Side-chain substitutions in a minibinder against a DNA methyltransferase

The target is methylated-DNA--protein-cysteine methyltransferase from Bacillales.

Target sequence: MPAERSAAEVAWTTFEHGFFEGRPIRLAATETGLCLVTLPGESFDRWQSVLRKRIPGAAFAEDAVRMAPYVRELDEYLAGGRKAFAVPTDYRGTPFQMAVWRELGRIPFGETRSYSELAAALGKEAAVRAVGAANGANPMPIVVPCHRLIGKDGALTGFRGGMRMKEALLRLEGFGDFAARGHERYRF

Starting binder sequence: DSYREFLKKKIEEMAKELEDLIEKGKLTKEQIEIFKDAIEIYQDGFIDDETIYEILMDILAEVEASQ

Modelled complex:
Amino acid sequence: MPAERSAAEVAWTTFEHGFFEGRPIRLAATETGLCLVTLPGESFDRWQSVLRKRIPGAAFAEDAVRMAPYVRELDEYLAGGRKAFAVPTDYRGTPFQMAVWRELGRIPFGETRSYSELAAALGKEAAVRAVGAANGANPMPIVVPCHRLIGKDGALTGFRGGMRMKEALLRLEGFGDFAARGHERYRF
Amino acid sequence: DSYREFLKKKIEEMAKELEDLIEKGKLTKEQIEIFKDAIEIYQDGFIDDETIYEILMDILAEVEASQ
Repeated sequence: MPAERSAAEVAWTTFEHGFFEGRPIRLAATETGLCLVTLPGESFDRWQSVLRKRIPGAAFAEDAVRMAPYVRELDEYLAGGRKAFAVPTDYRGTPFQMAVWRELGRIPFGETRSYSELAAALGKEAAVRAVGAANGANPMPIVVPCHRLIGKDGALTGFRGGMRMKEALLRLEGFGDFAARGHERYRF
Repeated sequence: DSYREFLKKKIEEMAKELEDLIEKGKLTKEQIEIFKDAIEIYQDGFIDDETIYEILMDILAEVEASQ
């Protein structure tokens, strides 16, 4: 049997910022681009397991130098100075997941969409709950803006980092008046 | 508790029913994809028991309505 090709390298770094209130997050990227942004309190070991299912032969290596462009853009966004990410992304998921994540990526800074609107844009009106589940499984929150998806009446419903963080992200983007009516339906 | 046990049992029953319906050719390619995606998301811990239950119910209802 011929030897397998070398493992797919996944660079990662720890990112600390006051926005996360002293709880660090992890960023990871393949040669293609960013593939992971954890949220505070999430297990990096668990996310590595998820990523190995989607990136065959993934070998994780800490590399702050290689991760620096991703860190810089996230830092600029959290400081309020960046409205769009220019770093490349590496979407790795099922076709359905990637369709949801790509449509999320089309929601501009300072705008929101409802779960029903997103499902309709995908032609999947009968699968709104499944769209919501795929939104919650987004491996790159913030950069792929799952926080911009809200309930149909403006309620903040569901976000893997918790409702306080979703509200904070939306306030960063210029929203000041929310209907804080959401009950988290999805575990994040 | 007994509610959580009941719900997990219903989830298993519905997943088996959907797997049987797939074998019988009763689901579209898209429905199969949504089903398998939802199960993976649940197994990865991204959605709770109530959410996966409701998603599986949605798929079953859609499949039955198209019979």

All structures and binding outcomes described here are computed, and none has been measured in an experiment.

The first mutant is E30D/E40D, in the binder's second helix, where Glu30 forms a salt bridge with target Lys124 and Glu40 with target Arg54. The pair is predicted to improve binding and becomes the working design. Asp30 keeps its bridge, while Asp40 pairs with target Lys53 as well as Arg54, rests against Thr94 and hydrogen-bonds to Gln97. Nearby, binder Glu33 loses contact with target Phe96, but binder Asp37 and Ile41 gain packing against target Phe96 and Ala134, respectively. The shorter acids may let the helix settle closer, though neither can be credited alone.

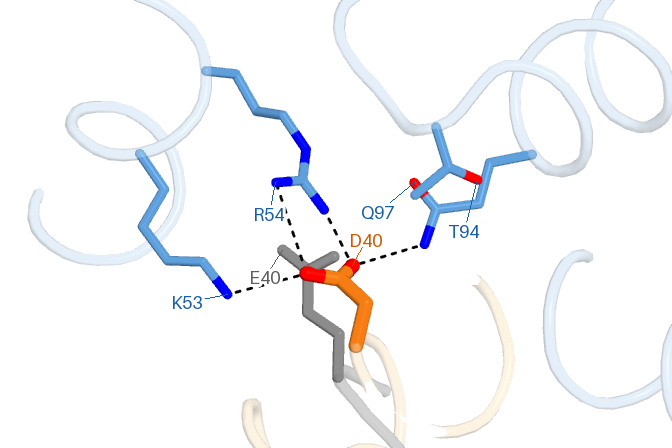
E40D beside target Lys53, Arg54, Thr94 and Gln97, with the old side chain gray, the new one orange and target residues blue. The close-ups each come from a single predicted structure, whose polar contacts are dashed; the discussion ignores those that don't recur across predictions.

In the binder's third helix, E54L replaces a glutamate that lies against target Arg129 and pairs with its charge. The substitution is predicted to be tolerated, with essentially no change, and the working design keeps Glu54. Leucine preserves the packing without the salt bridge, which suggests that this charge pair contributes little or that nonpolar contact compensates for it.

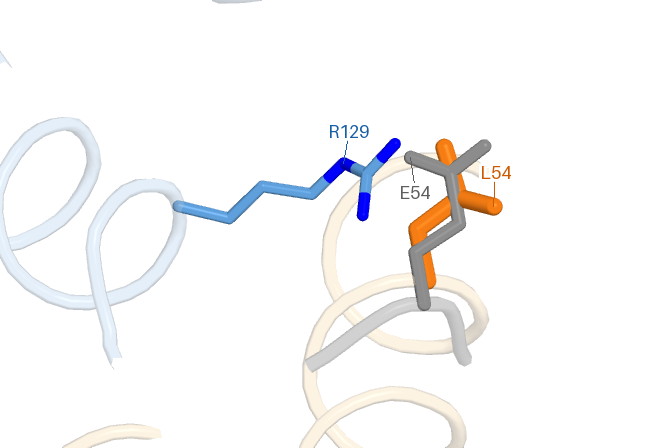
E54L beside target Arg129.

I34A/D58K alters binder Ile34, which touches target Phe96 and Lys124, and binder Asp58, which forms a salt bridge with target Arg129. The calculation strongly disfavors this mutant and yields no reliable bound structure. Alanine probably gives up hydrophobic packing, and lysine would bring a positive charge toward the arginine. Either could account for the loss.

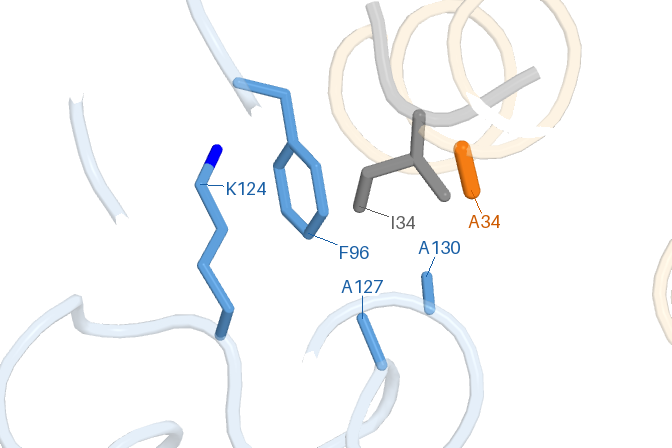
I34A with target Phe96, Lys124, Ala127 and Ala130.

The next mutant is D37P/D44E. Binder Asp37 hydrogen-bonds to target Thr94 and Gln97 and packs against them and Phe96; binder Asp44 makes a backbone hydrogen bond to target Arg46 and a salt bridge with Lys53. The pair is predicted to be severely damaging, and the binder cannot be placed with confidence. Proline is the likelier cause, since it lacks the amide hydrogen needed within a helix, but its effect is not isolated.

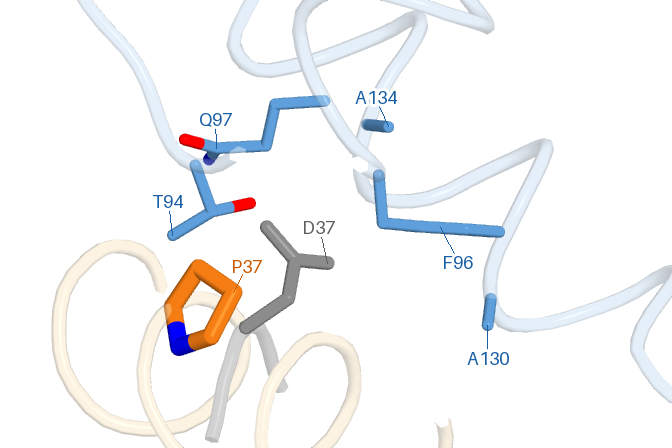
D37P near target Thr94, Phe96 and Gln97.

D30I/D37E lengthens the same Asp37 by a methylene group and replaces binder Asp30, the salt-bridge partner of target Lys124. It is predicted to destabilize the complex greatly. No dependable arrangement emerges, so the lost charge at position 30 and crowding at position 37 both remain possible explanations.

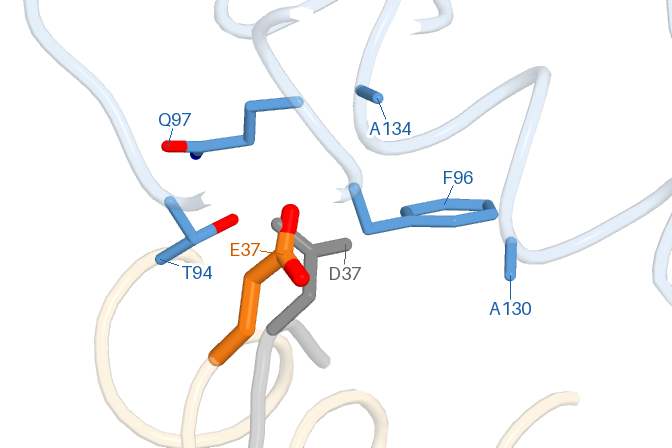
D37E among target Thr94, Phe96, Gln97, Ala130 and Ala134.

I34F puts an aromatic ring where the binder's isoleucine meets target Phe96 and Lys124. The substitution is predicted to impair binding severely, leaving the binder's position uncertain. Both side chains are hydrophobic, so shape is the probable issue: a broad, rigid ring may not fit the space that suits a compact, branched chain.

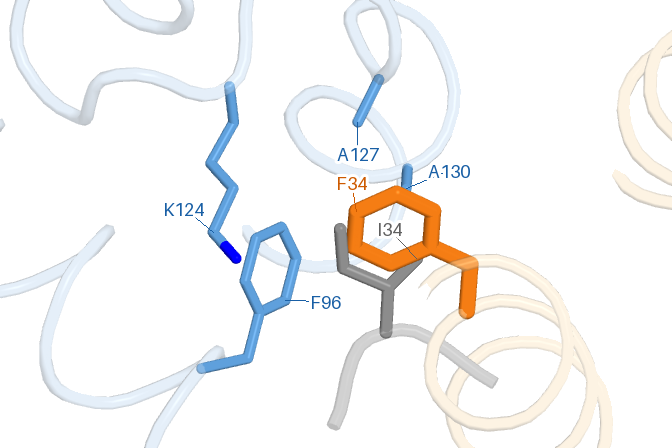
I34F with target Phe96, Lys124, Ala127 and Ala130.

I41M/I47V changes binder Ile41, which lies against target Gln97, Ala133, Ala134 and Ala137, and the binder's loop residue Ile47, which also touches Ala133. The mutant is disfavored by the calculation. Val47 keeps its contact, but Met41 packs only against Ala133. Binder Asp40 also loses its hydrogen bond to target Gln97, and binder Phe46 its contact with target Arg160. This pattern suggests, without proving, that flexible methionine covers the alanine surface less well than isoleucine.

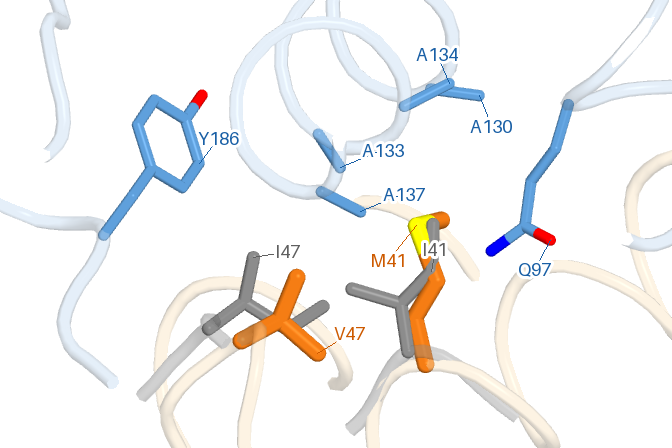
I41M and I47V with target Gln97, Ala130, Ala133, Ala134, Ala137 and Tyr186.

I41S changes Ile41 alone, presenting a small hydroxyl-bearing side chain to the same glutamine and alanines of the target. It is predicted to be highly damaging. Ser41 only grazes target Gln97 and Ala137. Binder Asp37 no longer packs against target Phe96, and binder Asp40 loses its bonds to target Arg54 and Gln97. The isoleucine thus appears both to cover a nonpolar patch and to hold neighboring interactions in register.

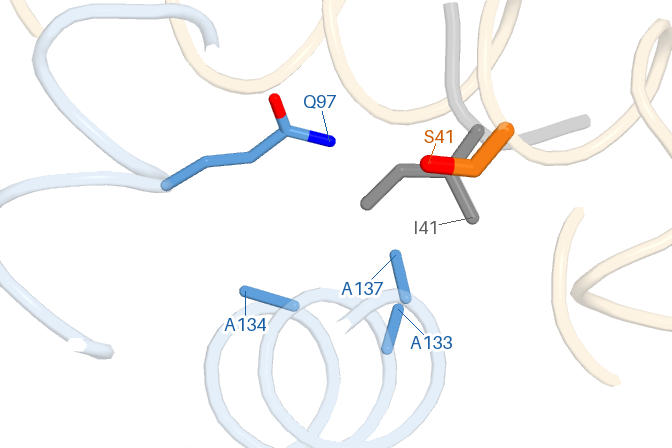
I41S facing target Gln97, Ala133, Ala134 and Ala137.

With I34D, an acid replaces the binder isoleucine that contacts target Phe96 and Lys124. The calculation disfavors it by a wide margin and finds no trustworthy binding mode. Although the lysine offers a possible charge partner, lost packing and the cost of stripping water from a carboxylate beside the phenylalanine probably outweigh any attraction.

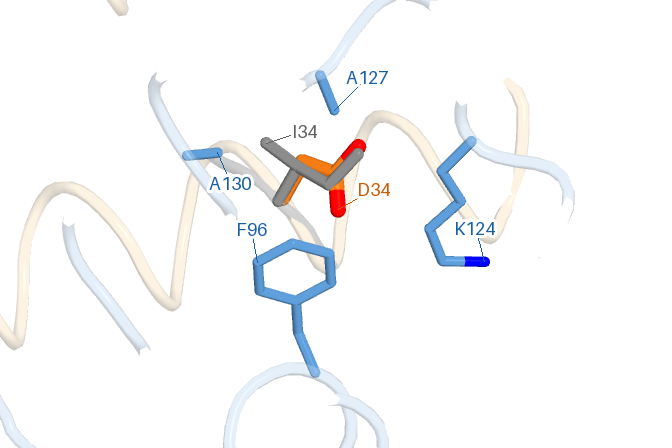
I34D, overlaid on the working design's pose, with target Phe96, Lys124, Ala127 and Ala130.

D37N/D58E neutralizes binder Asp37, which is hydrogen-bonded to target Thr94 and Gln97, and lengthens binder Asp58, which pairs with target Arg129. Together they are predicted to impair binding greatly. Asn37 loses Thr94 but still packs against target Phe96 and Gln97 and hydrogen-bonds to the latter. Glu58 keeps its salt bridge, and binder Asp44 gains contact with target Val50. These modest shifts do not explain so large a loss.

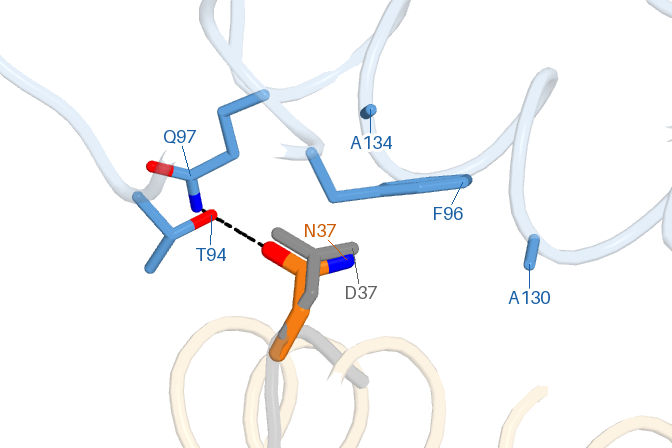
D37N near target Thr94, Phe96 and Gln97.

In the binder's loop, F46G removes a ring that rests against target Trp47, Ala137 and Arg160. This is predicted to destabilize the complex. Gly46 makes a main-chain hydrogen bond with the backbone of target Arg187, but the ring's contacts are gone, as are the hydrogen bond from binder Asp40 to target Gln97 and the packing of binder Ile41 against target Ala134. The phenylalanine likely anchors the loop, which glycine may also make more flexible.

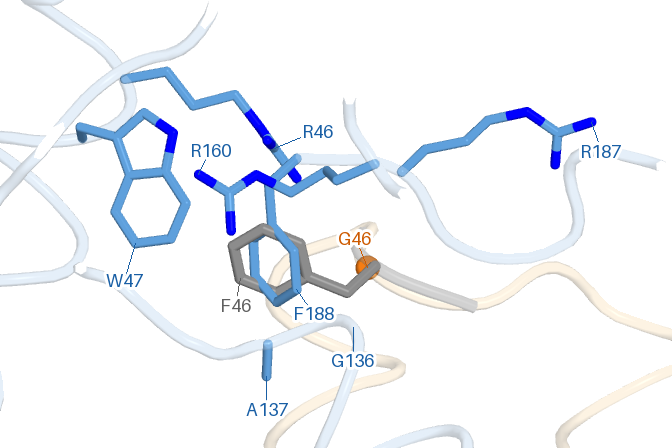
F46G with nearby target residues, including Trp47, Ala137, Arg160 and Arg187.

D37Y introduces a phenol ring where the binder's aspartate meets target Thr94, Phe96 and Gln97. The mutant is strongly disfavored, and no convincing complex is modelled. Tyrosine can form hydrogen bonds, but it is probably too bulky for a site where the helix runs so close to the target.

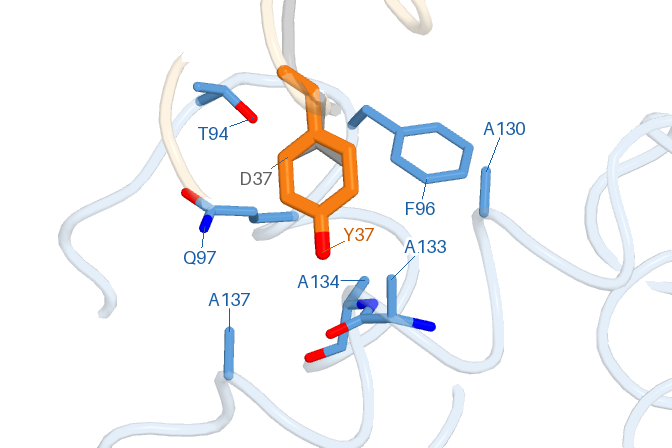
D37Y with target Thr94, Phe96, Gln97 and the neighboring alanines.

I41Y places the same ring one helical turn along, where binder Ile41 covers target Gln97, Ala133, Ala134 and Ala137. The substitution is predicted to be very damaging, and the binder's placement is unresolved. Taken with the serine and methionine mutants, this suggests a site that prefers a medium-sized, branched hydrophobic residue.

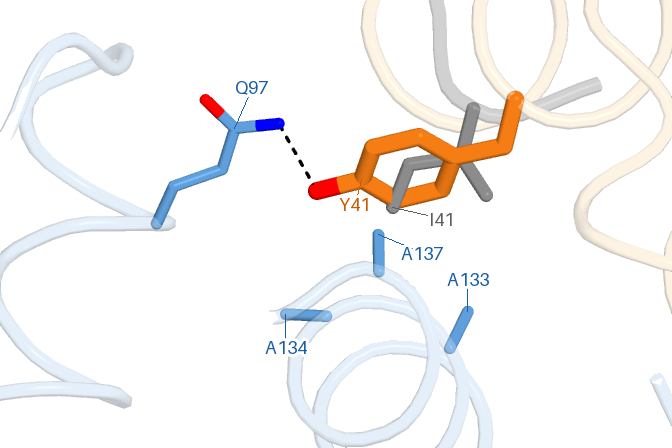
I41Y facing target Gln97, Ala133, Ala134 and Ala137.

G45D/T51M changes binder Gly45, a loop residue whose backbone hydrogen-bonds to target Arg46, and binder Thr51, which sits in the third helix without a persistent target contact. The pair is favored by the calculation and joins E30D/E40D in the working design. Asp45 only brushes target Arg46, and Met51 only brushes target Arg129, so direct contacts do not account for the gain. Added negative charge near a basic surface may help, as may methionine's greater helix propensity, but the contributions cannot be separated.

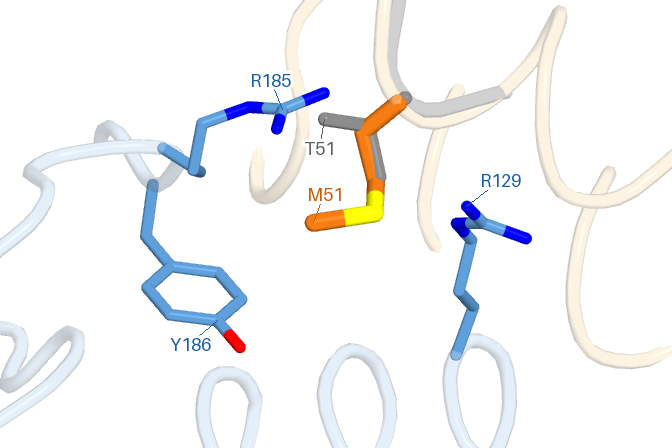
T51M near target Arg129, Arg185 and Tyr186.

On this background, D30W/D37W replaces binder Asp30, paired with target Lys124, and binder Asp37, still set against target Thr94, Phe96 and Gln97. The mutant is predicted to destabilize the complex severely and has no well-defined bound position. Tryptophan at position 37 probably crowds the interface, as inferred for tyrosine, and the missing salt bridge at position 30 may add to the cost.

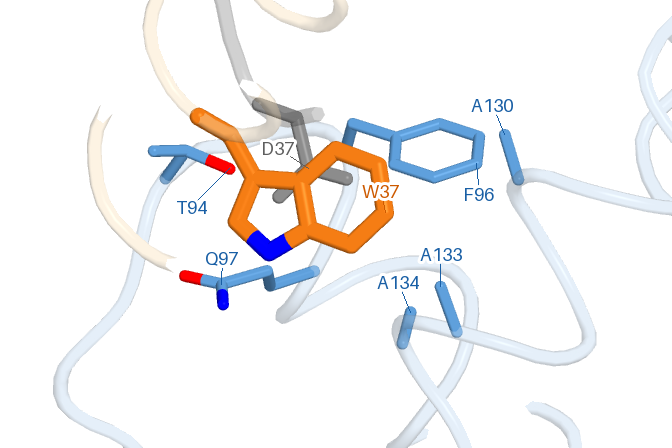
D37W with target Thr94, Phe96, Gln97, Ala130, Ala133 and Ala134.

D45Q/I55K alters binder Asp45, in light contact with target Arg46, and binder Ile55, which packs against target Arg129 and Ala130. Binding is predicted to be greatly impaired, and the modelled complex is too uncertain to assign contacts. Lysine would replace nonpolar packing with a positive charge beside the arginine, a plausible cause, although removing the charge at position 45 may also matter.

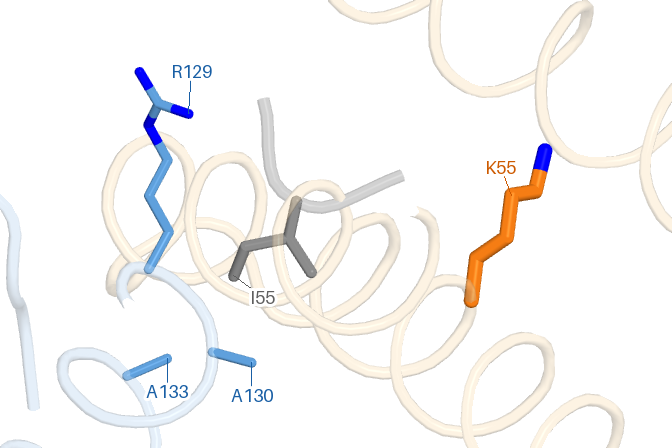
I55K, overlaid on the working design's pose, with target Arg129, Ala130 and Ala133.

D37S exchanges the binder carboxylate that hydrogen-bonds to target Thr94 and Gln97, and lies against Phe96, for a hydroxyl. It is predicted to be advantageous and enters the working design. Ser37 gives up Thr94 but packs against target Phe96 and Gln97, bonding to Gln97 through both side chain and backbone. A small, neutral polar group may fit this close approach while costing less to bury than a charge. Size probably matters too, since neutral tyrosine is strongly disfavored here.

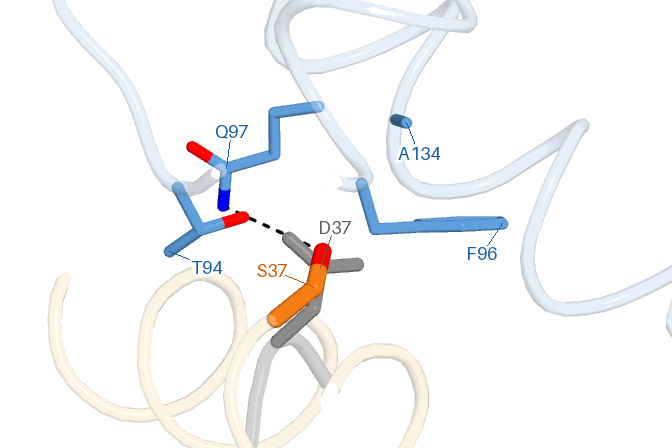
D37S with target Thr94, Phe96, Gln97 and Ala134.

The best design overall is therefore E30D/D37S/E40D/G45D/T51M. The calculation favors it strongly over the starting binder and models its interface with confidence.

Final binder sequence: DSYREFLKKKIEEMAKELEDLIEKGKLTKDQIEIFKSAIDIYQDDFIDDEMIYEILMDILAEVEASQ

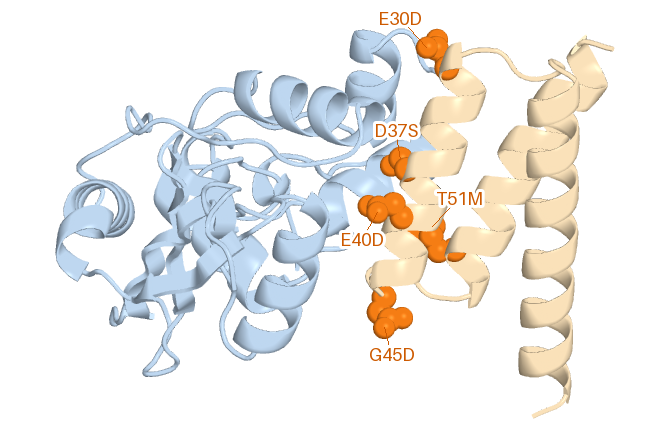
The whole final complex, with the target pale blue, the binder pale orange and the side chains that differ from the start shown as orange spheres.

For this target, the predictions favor a closely fitted, largely nonpolar center on the binder's second helix. Binder Ile34 meets target Phe96, and binder Ile41 covers target Ala133, Ala134 and Ala137; at both positions isoleucine is preferred to every alternative tried. Between them, position 37 is best served by a small polar residue, serine, bonded to target Gln97. The binder extends this packing with the ring of Phe46 against target Trp47, Val50, Ala137 and Arg160, with Ile47 against target Ala133, and with Ile55 against target Arg129 and Ala130.

Around that center, the predictions favor acids facing the target's basic residues: binder Asp30 toward target Lys124, binder Asp40 and Asp44 toward target Lys53 and Arg54, and binder Asp58 toward target Arg129. Binder position 54 accepts glutamate or leucine, and binder Asp45 and Met51 are supported only as a pair. The calculations argue against aromatic bulk at positions 34, 37 and 41, small polar or acidic replacements for the central isoleucines, and removal of the Phe46 ring. Less directly, because the evidence comes from double mutants, they also discourage proline within the second helix and lysine facing target Arg129.